The target is Dscam2, a Down syndrome cell adhesion molecule-like protein from the spider group Entelegynae, and the sequence considered here may represent a single domain of it.

Target sequence: MLLRGPKFTLEPPPKVQFSNSSGTAIPCAADGRPTPVITWMKNEGQVIQDILGLRHVRHDGSLVFSPFSPDEYRADIHAATYRCIATNSVGAIASRDINVRASK

Starting design, a 77-residue minibinder: ESAAKRFFRSNPDLFDEIVYSILKQYISKDEFKELKKKFKKIGSFEEFLKYLNKEYGIEGNKYEQYKDLLKIFFELQ

Co-folded model of the target and the binder:
Amino acid sequence: MLLRGPKFTLEPPPKVQFSNSSGTAIPCAADGRPTPVITWMKNEGQVIQDILGLRHVRHDGSLVFSPFSPDEYRADIHAATYRCIATNSVGAIASRDINVRASK
Amino acid sequence: ESAAKRFFRSNPDLFDEIVYSILKQYISKDEFKELKKKFKKIGSFEEFLKYLNKEYGIEGNKYEQYKDLLKIFFELQ
């Protein structure tokens, strides 16, 4: 009934490190009315695209980095700054910058 | 117009991704691109909703909570 702009309930940390052998999932969640949609950006204004076998956004809003072999390493994916954006019809908010670094 | 609508007008690539994320369990990325091409031929938001149902089988209960976002999106196309 009442509308309310987004507010993060789970804002990602400023640094995320993971190994190429394990991958990782970075959760992002917000509440609001209507329920906010979670999307992800890289750098200022670059909306991320799913990359088969490397990076995708899951239905629950998490940004997922798949396990990968060292020869699949890409600095523009695995050593980059990301932001989570929570949006509903009332407004949009951005998370802090998330410095993502994959090892090896 | 609302502050949200002004924000989305200034950030069209983000808004495309937001709307696609609402619809992506029902349509492919290519179908979303085709849907955007059809906006010029669709004369009202109600016709847009009927188009979603007719072409993709998407019924109102699937997007009800996002209806205001979809309306803003249609108006900005």

The site combines target strand residues, including V37, T39, M41, V57, T87, N88, G91 and A92, with loop residues such as T35, V47 and S89. All structures and effects on binding described below are computed, and none has been measured by experiment.

In the starting design, binder helix 1 rests F7 on target A92 and F8 on target T87. Helix 2 lays L14, E17, I18 and I22 across the site, while binder K24, Q25 and K29 reach target V57, H59 and Q49, respectively. The binder's loop residues Q65 and Y66, with L69 in helix 5, complete the interface. Each mutant is made from, and compared with, the best design so far, termed the working design.

The L14K mutant is predicted to be a far weaker binder than the working design. Binder L14, in helix 2, lies against the nonpolar side chains of target M41 and V47, and with lysine in its place no reliable bound arrangement emerges. The likely cause is the cost of stripping water from a charged group at a hydrophobic patch.

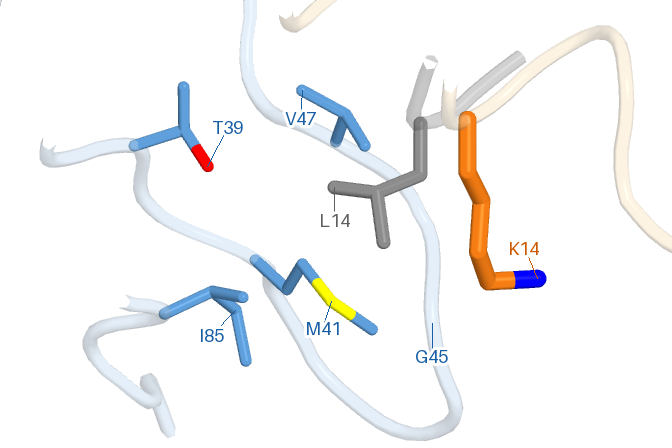
Binder mutation L14K, with the old side chain in gray, the new one in orange, and target T39, M41, V47 and I85 in blue. Only one of the repeated predictions is pictured each time, with dashes for its possible hydrogen bonds; the text goes by what most predictions agree on, which may be fewer bonds.

Following D13E, the modelled complex shows essentially unchanged binding. Aspartate and glutamate at this helix 2 position both only graze target V47, so the extra methylene preserves the charge without finding a new partner. D13 is retained.

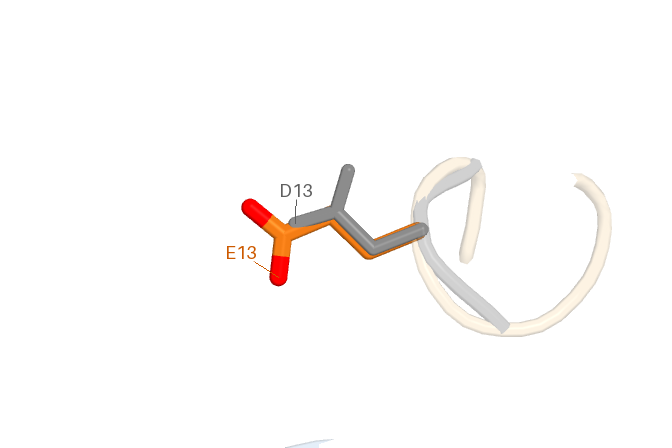
Binder mutation D13E, with no target residue near enough to be drawn.

Taken alone, the L14I mutant is expected to bind less tightly than the working design. Isoleucine still meets target M41 and V47, but elsewhere the hydrogen bond from binder Q65 to target T35 is lost. Since the two side chains are isomers, shape is the probable issue: branching next to the backbone may alter how helix 2 settles.

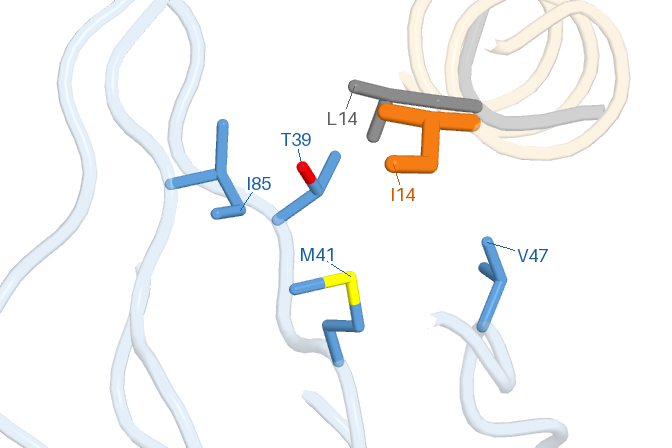
Binder mutation L14I beside target T39, M41, V47 and I85.

For the binder carrying F8Y, predicted association is strongly disfavored relative to the working design. F8 in helix 1 sits against target T87, whereas the tyrosine mutant cannot be placed on the target with any certainty. The only addition is a hydroxyl, which may lack either room or a hydrogen-bonding partner.

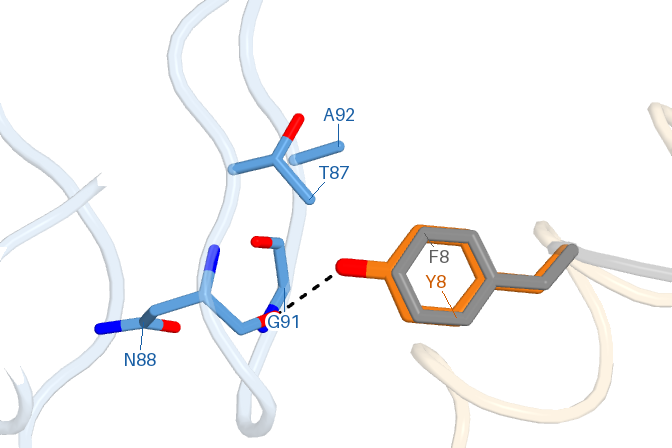
Binder mutation F8Y near target T87, N88, G91 and A92.

In computed binding, the A4L mutant outperforms the working design. Alanine in helix 1 only brushes target S89, V90 and G91, whereas leucine reaches far enough to pack against S89 and G91. Glycine leaves the target backbone accessible, and a larger nonpolar side chain plausibly helps by covering it. A4L is carried forward into the working design.

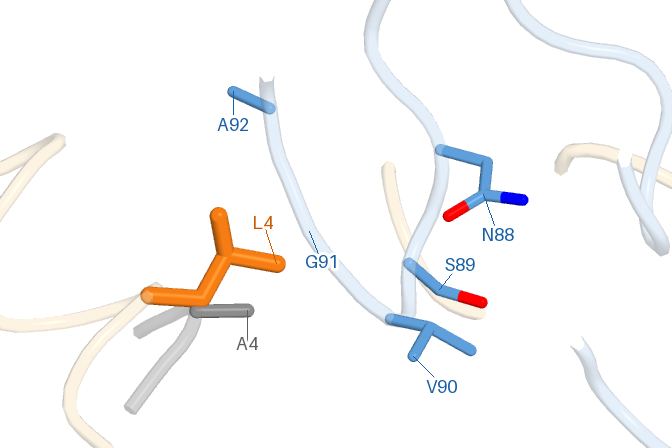
Binder mutation A4L beside target S89, V90 and G91.

The K24Q mutant is predicted to bind about as well as the working design. Binder K24, in helix 2, initially forms a hydrogen bond to the backbone of target V57, but with A4L present it hardly reaches that residue. Glutamine makes similarly marginal contact with target H59, suggesting that little is at stake. K24 stays.

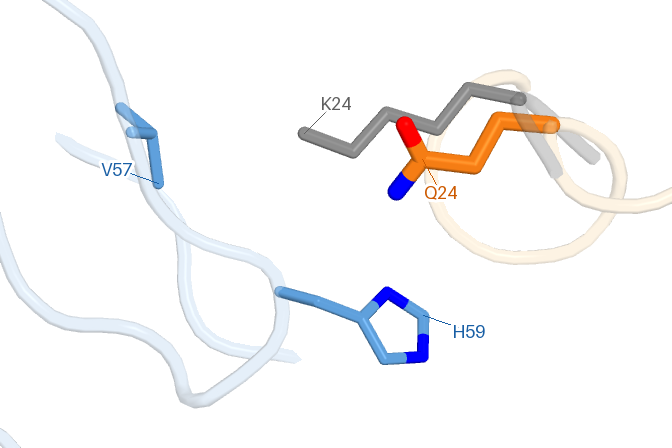
Binder mutation K24Q with target V57 and H59.

Following D13A, the complex again shows little change in predicted binding. Alanine skims target V47 just as aspartate does. Neither lengthening the acidic side chain nor removing its charge matters appreciably, so binder position 13 appears peripheral, and the mutation is not adopted.

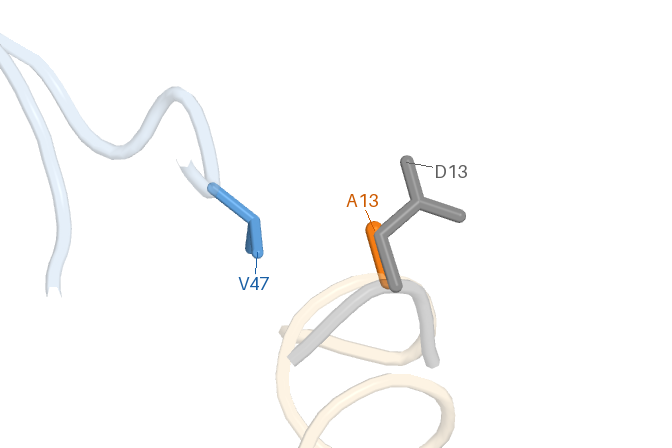
Binder mutation D13A near target V47.

On its own, Q65Y is expected to make the binder hold the target less tightly. In the binder loop, Q65 forms hydrogen bonds to both the backbone and the side chain of target T35. Tyrosine keeps both and adds packing against target P34 and T35, but binder E17 loses contact with target T39. Accommodating the ring may therefore compromise the fit of helix 2.

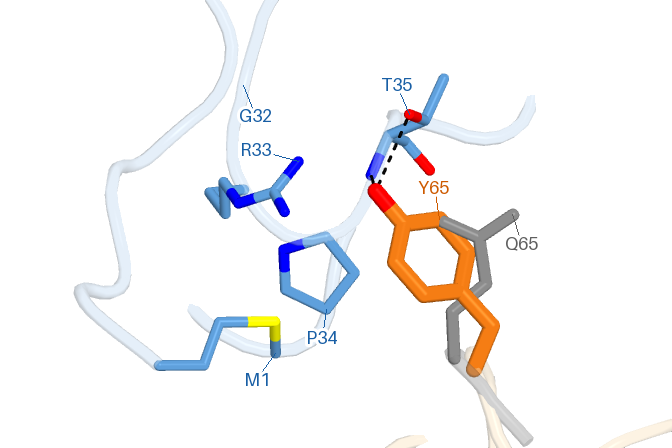
Binder mutation Q65Y with target M1, P34 and T35.

For the binder carrying Q65L, modelled association is disfavored relative to the working design. The leucine side chain cannot form the hydrogen bonds to target T35 and instead lies against target M1. That nonpolar contact seems a poor exchange for the polar ones, and glutamine is kept.

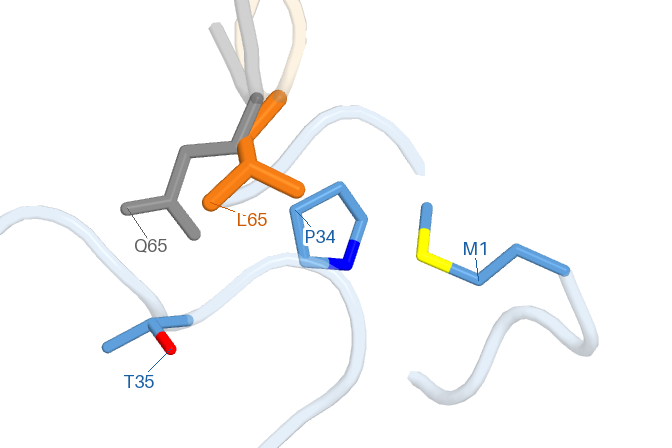
Binder mutation Q65L with target M1, P34 and T35.

The Y66W mutant underperforms the working design in predicted binding. At this binder loop position, both aromatic residues rest on target V37, so the contacts do not explain the difference. The broader indole ring may simply suit the available space less well.

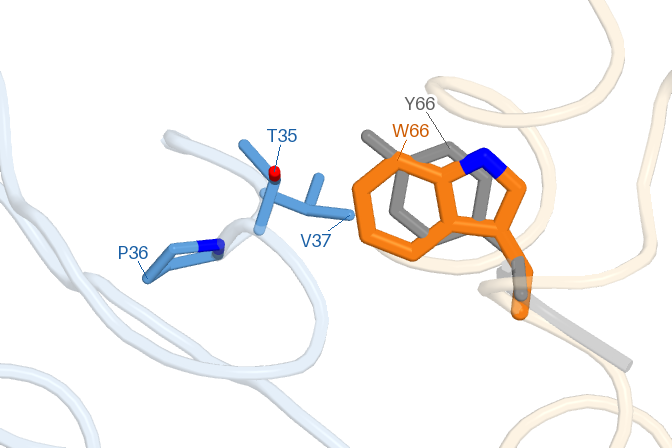
Binder mutation Y66W beside target T35, P36 and V37.

The L69Y mutant is computed to be a much weaker binder than the working design. Leucine in helix 5 fits against target N88 and S89, while the mutant yields no dependable binding geometry. A long, rigid aromatic side chain may be too much for this space, although that remains an inference from the leucine complex.

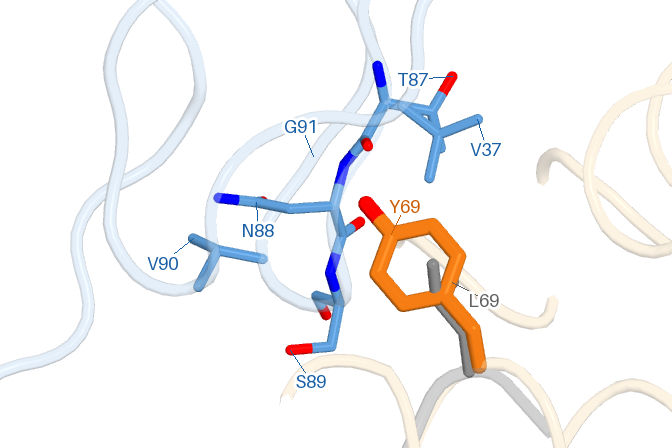
Binder mutation L69Y, laid onto the earlier design's pose, with target V37, T87, N88 and S89.

Following L14V, the modelled complex shows severely impaired binding. Valine still touches target M41 and V47, so the identity of its partners does not account for the loss. Like isoleucine it branches at the β-carbon, and it is also smaller and less favorable in a helix. Together with the lysine result, this suggests that binder position 14 needs leucine's shape and reach as well as its hydrophobicity.

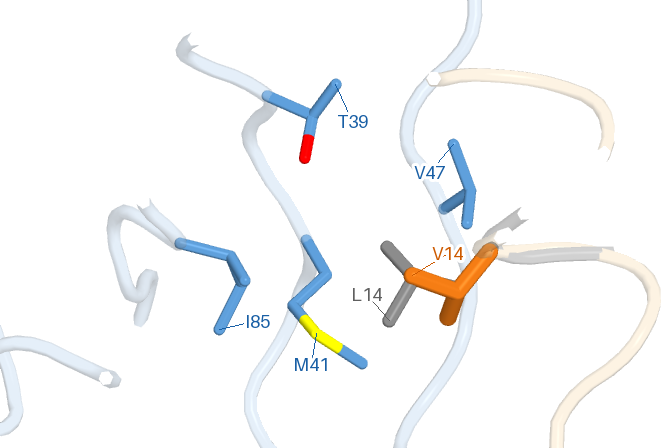
Binder mutation L14V beside target T39, M41, V47 and I85.

Taken alone, the Y66R mutant is expected to bind far less tightly than the working design. Arginine maintains contact with target V37, packs against T35 and forms hydrogen bonds to the backbone of T35 and P36. Binder D68 and L69 also gain contacts with target S89 and T87, respectively, while binder E17 loses target T39. The additions apparently cannot offset that loss and the replacement of an aromatic ring by a charged group beside a valine.

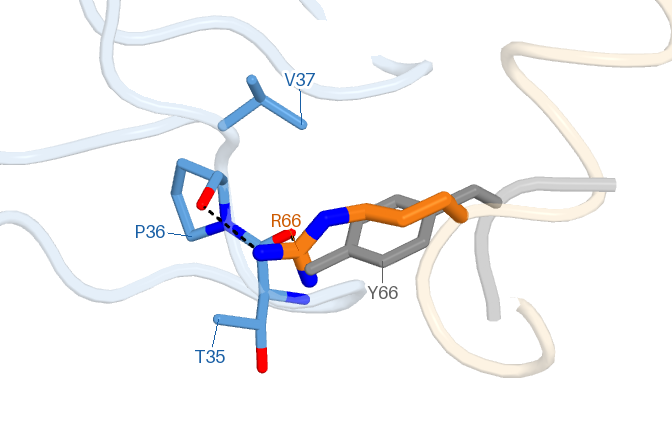
Binder mutation Y66R beside target T35, P36 and V37.

With D68L, predicted association is less favorable than for the working design. Aspartate in helix 5 scarcely meets target S89, and leucine makes fuller contact there, but binder Q65 loses a hydrogen bond to target T35. Added packing in one place again seems to come at the expense of an existing interaction.

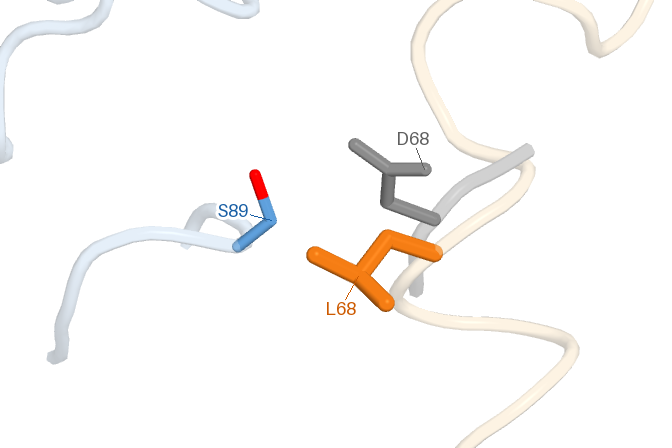
Binder mutation D68L near target S89.

In computed binding, the L4R mutant falls far short of the working design. It replaces the helix 1 leucine that covers target S89 and G91, and no well-defined complex results. Arginine has ample length, so leucine's advantage over alanine probably depends on the added bulk being compact and nonpolar. L4 remains.

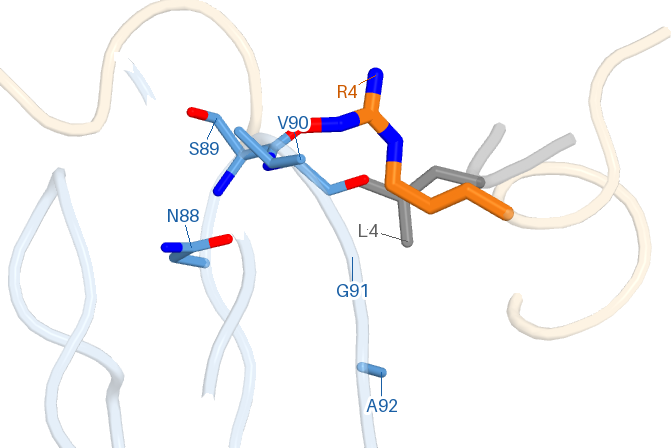
Binder mutation L4R beside target S89, V90 and G91.

The F8Y mutant, now made with A4L present, is again predicted to be a far weaker binder than the working design. This time tyrosine can be located against target T87, as phenylalanine is, but binder E17 no longer contacts target T39. The agreement between the two backgrounds suggests that this position tolerates the hydroxyl poorly.

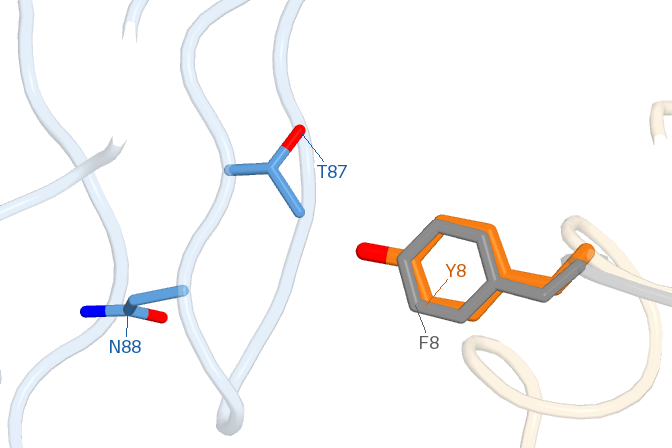
Binder mutation F8Y with target T87 and N88.

Following S21R, the modelled complex shows improved binding. Serine in helix 2 makes only glancing contact with target V37, I38 and T39. Arginine extends to target V57, lying against it and donating a hydrogen bond to its backbone. Its long aliphatic stem and polar tip appear well suited to a gap that serine cannot span. S21R joins A4L in the working design.

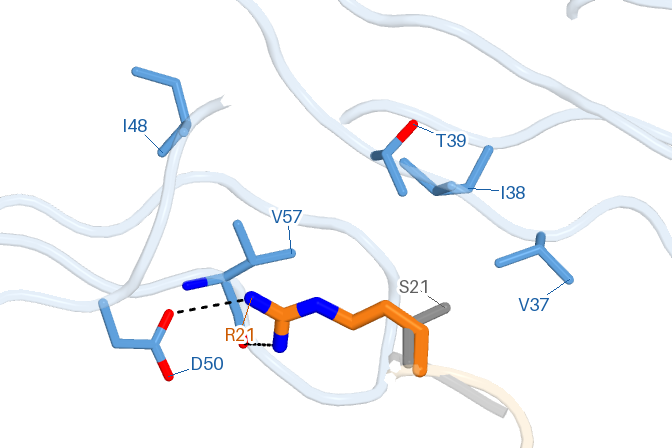
Binder mutation S21R with target V37, I38, T39, D50 and V57.

On its own, E17L is expected to loosen binding relative to this working design. Glutamate in helix 2 contacts target T39 and V47, whereas leucine keeps only T39. Binder R21 also loses both its packing and its hydrogen bond with target V57. E17 lies about one helical turn from R21 and may help orient it through charge attraction, which leucine cannot supply.

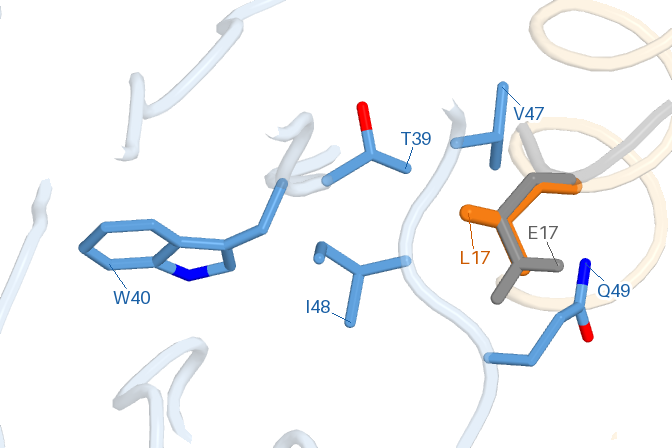
Binder mutation E17L near target T39, V47, I48 and Q49.

For the binder carrying I18V, predicted association is on par with the working design. Valine preserves this helix 2 position's contacts with target V37 and T87, and binder L14 gains one with target I85. The smaller β-branched side chain seems sufficient but brings no clear advantage, so I18 is retained.

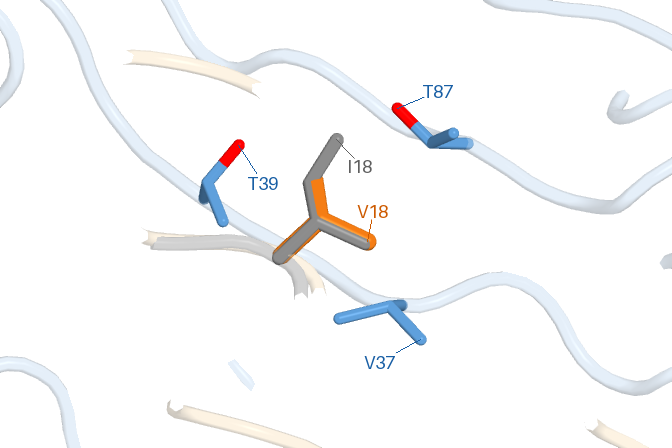
Binder mutation I18V beside target V37, T39 and T87.

The best design overall is A4L+S21R, which is predicted to bind far better than the starting design and has a confidently modelled interface.

Final sequence: ESALKRFFRSNPDLFDEIVYRILKQYISKDEFKELKKKFKKIGSFEEFLKYLNKEYGIEGNKYEQYKDLLKIFFELQ

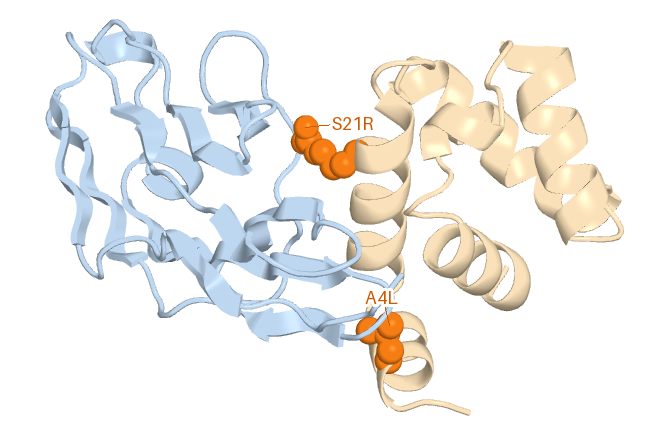
The whole final complex, with the target in pale blue, the binder in pale orange and the side chains introduced by A4L+S21R as orange spheres.

The predictions favor a binder that covers this target with closely fitted, largely nonpolar side chains. In helix 1 these are leucine at position 4 against target S89 and G91, and phenylalanine at 8 against T87. Helix 2 calls for leucine at 14 against target M41 and V47, with isoleucine or valine at 18 against V37 and T87. Tyrosine is the preferred residue of those tried at 66, over target V37, as is leucine at 69, against N88 and S89. Binder F7 and I22 also contribute contacts, although their alternatives are untested.

Around this packing, the predictions favor a few well-placed polar residues on the binder: arginine at 21 reaching the backbone of target V57, glutamate at 17 against T39 and V47, and glutamine at 65 bonding to T35. Binder positions 13 and 24 tolerate the mutations tried. The changes to avoid, by the same predictions, are positive charge at 4, 14 or 66, β-branching at 14, a ring hydroxyl at 8, bulkier aromatics at 65, 66 or 69, and leucine in place of the polar residues at 17, 65 or 68, where any local gain in packing comes with the loss of an established interaction.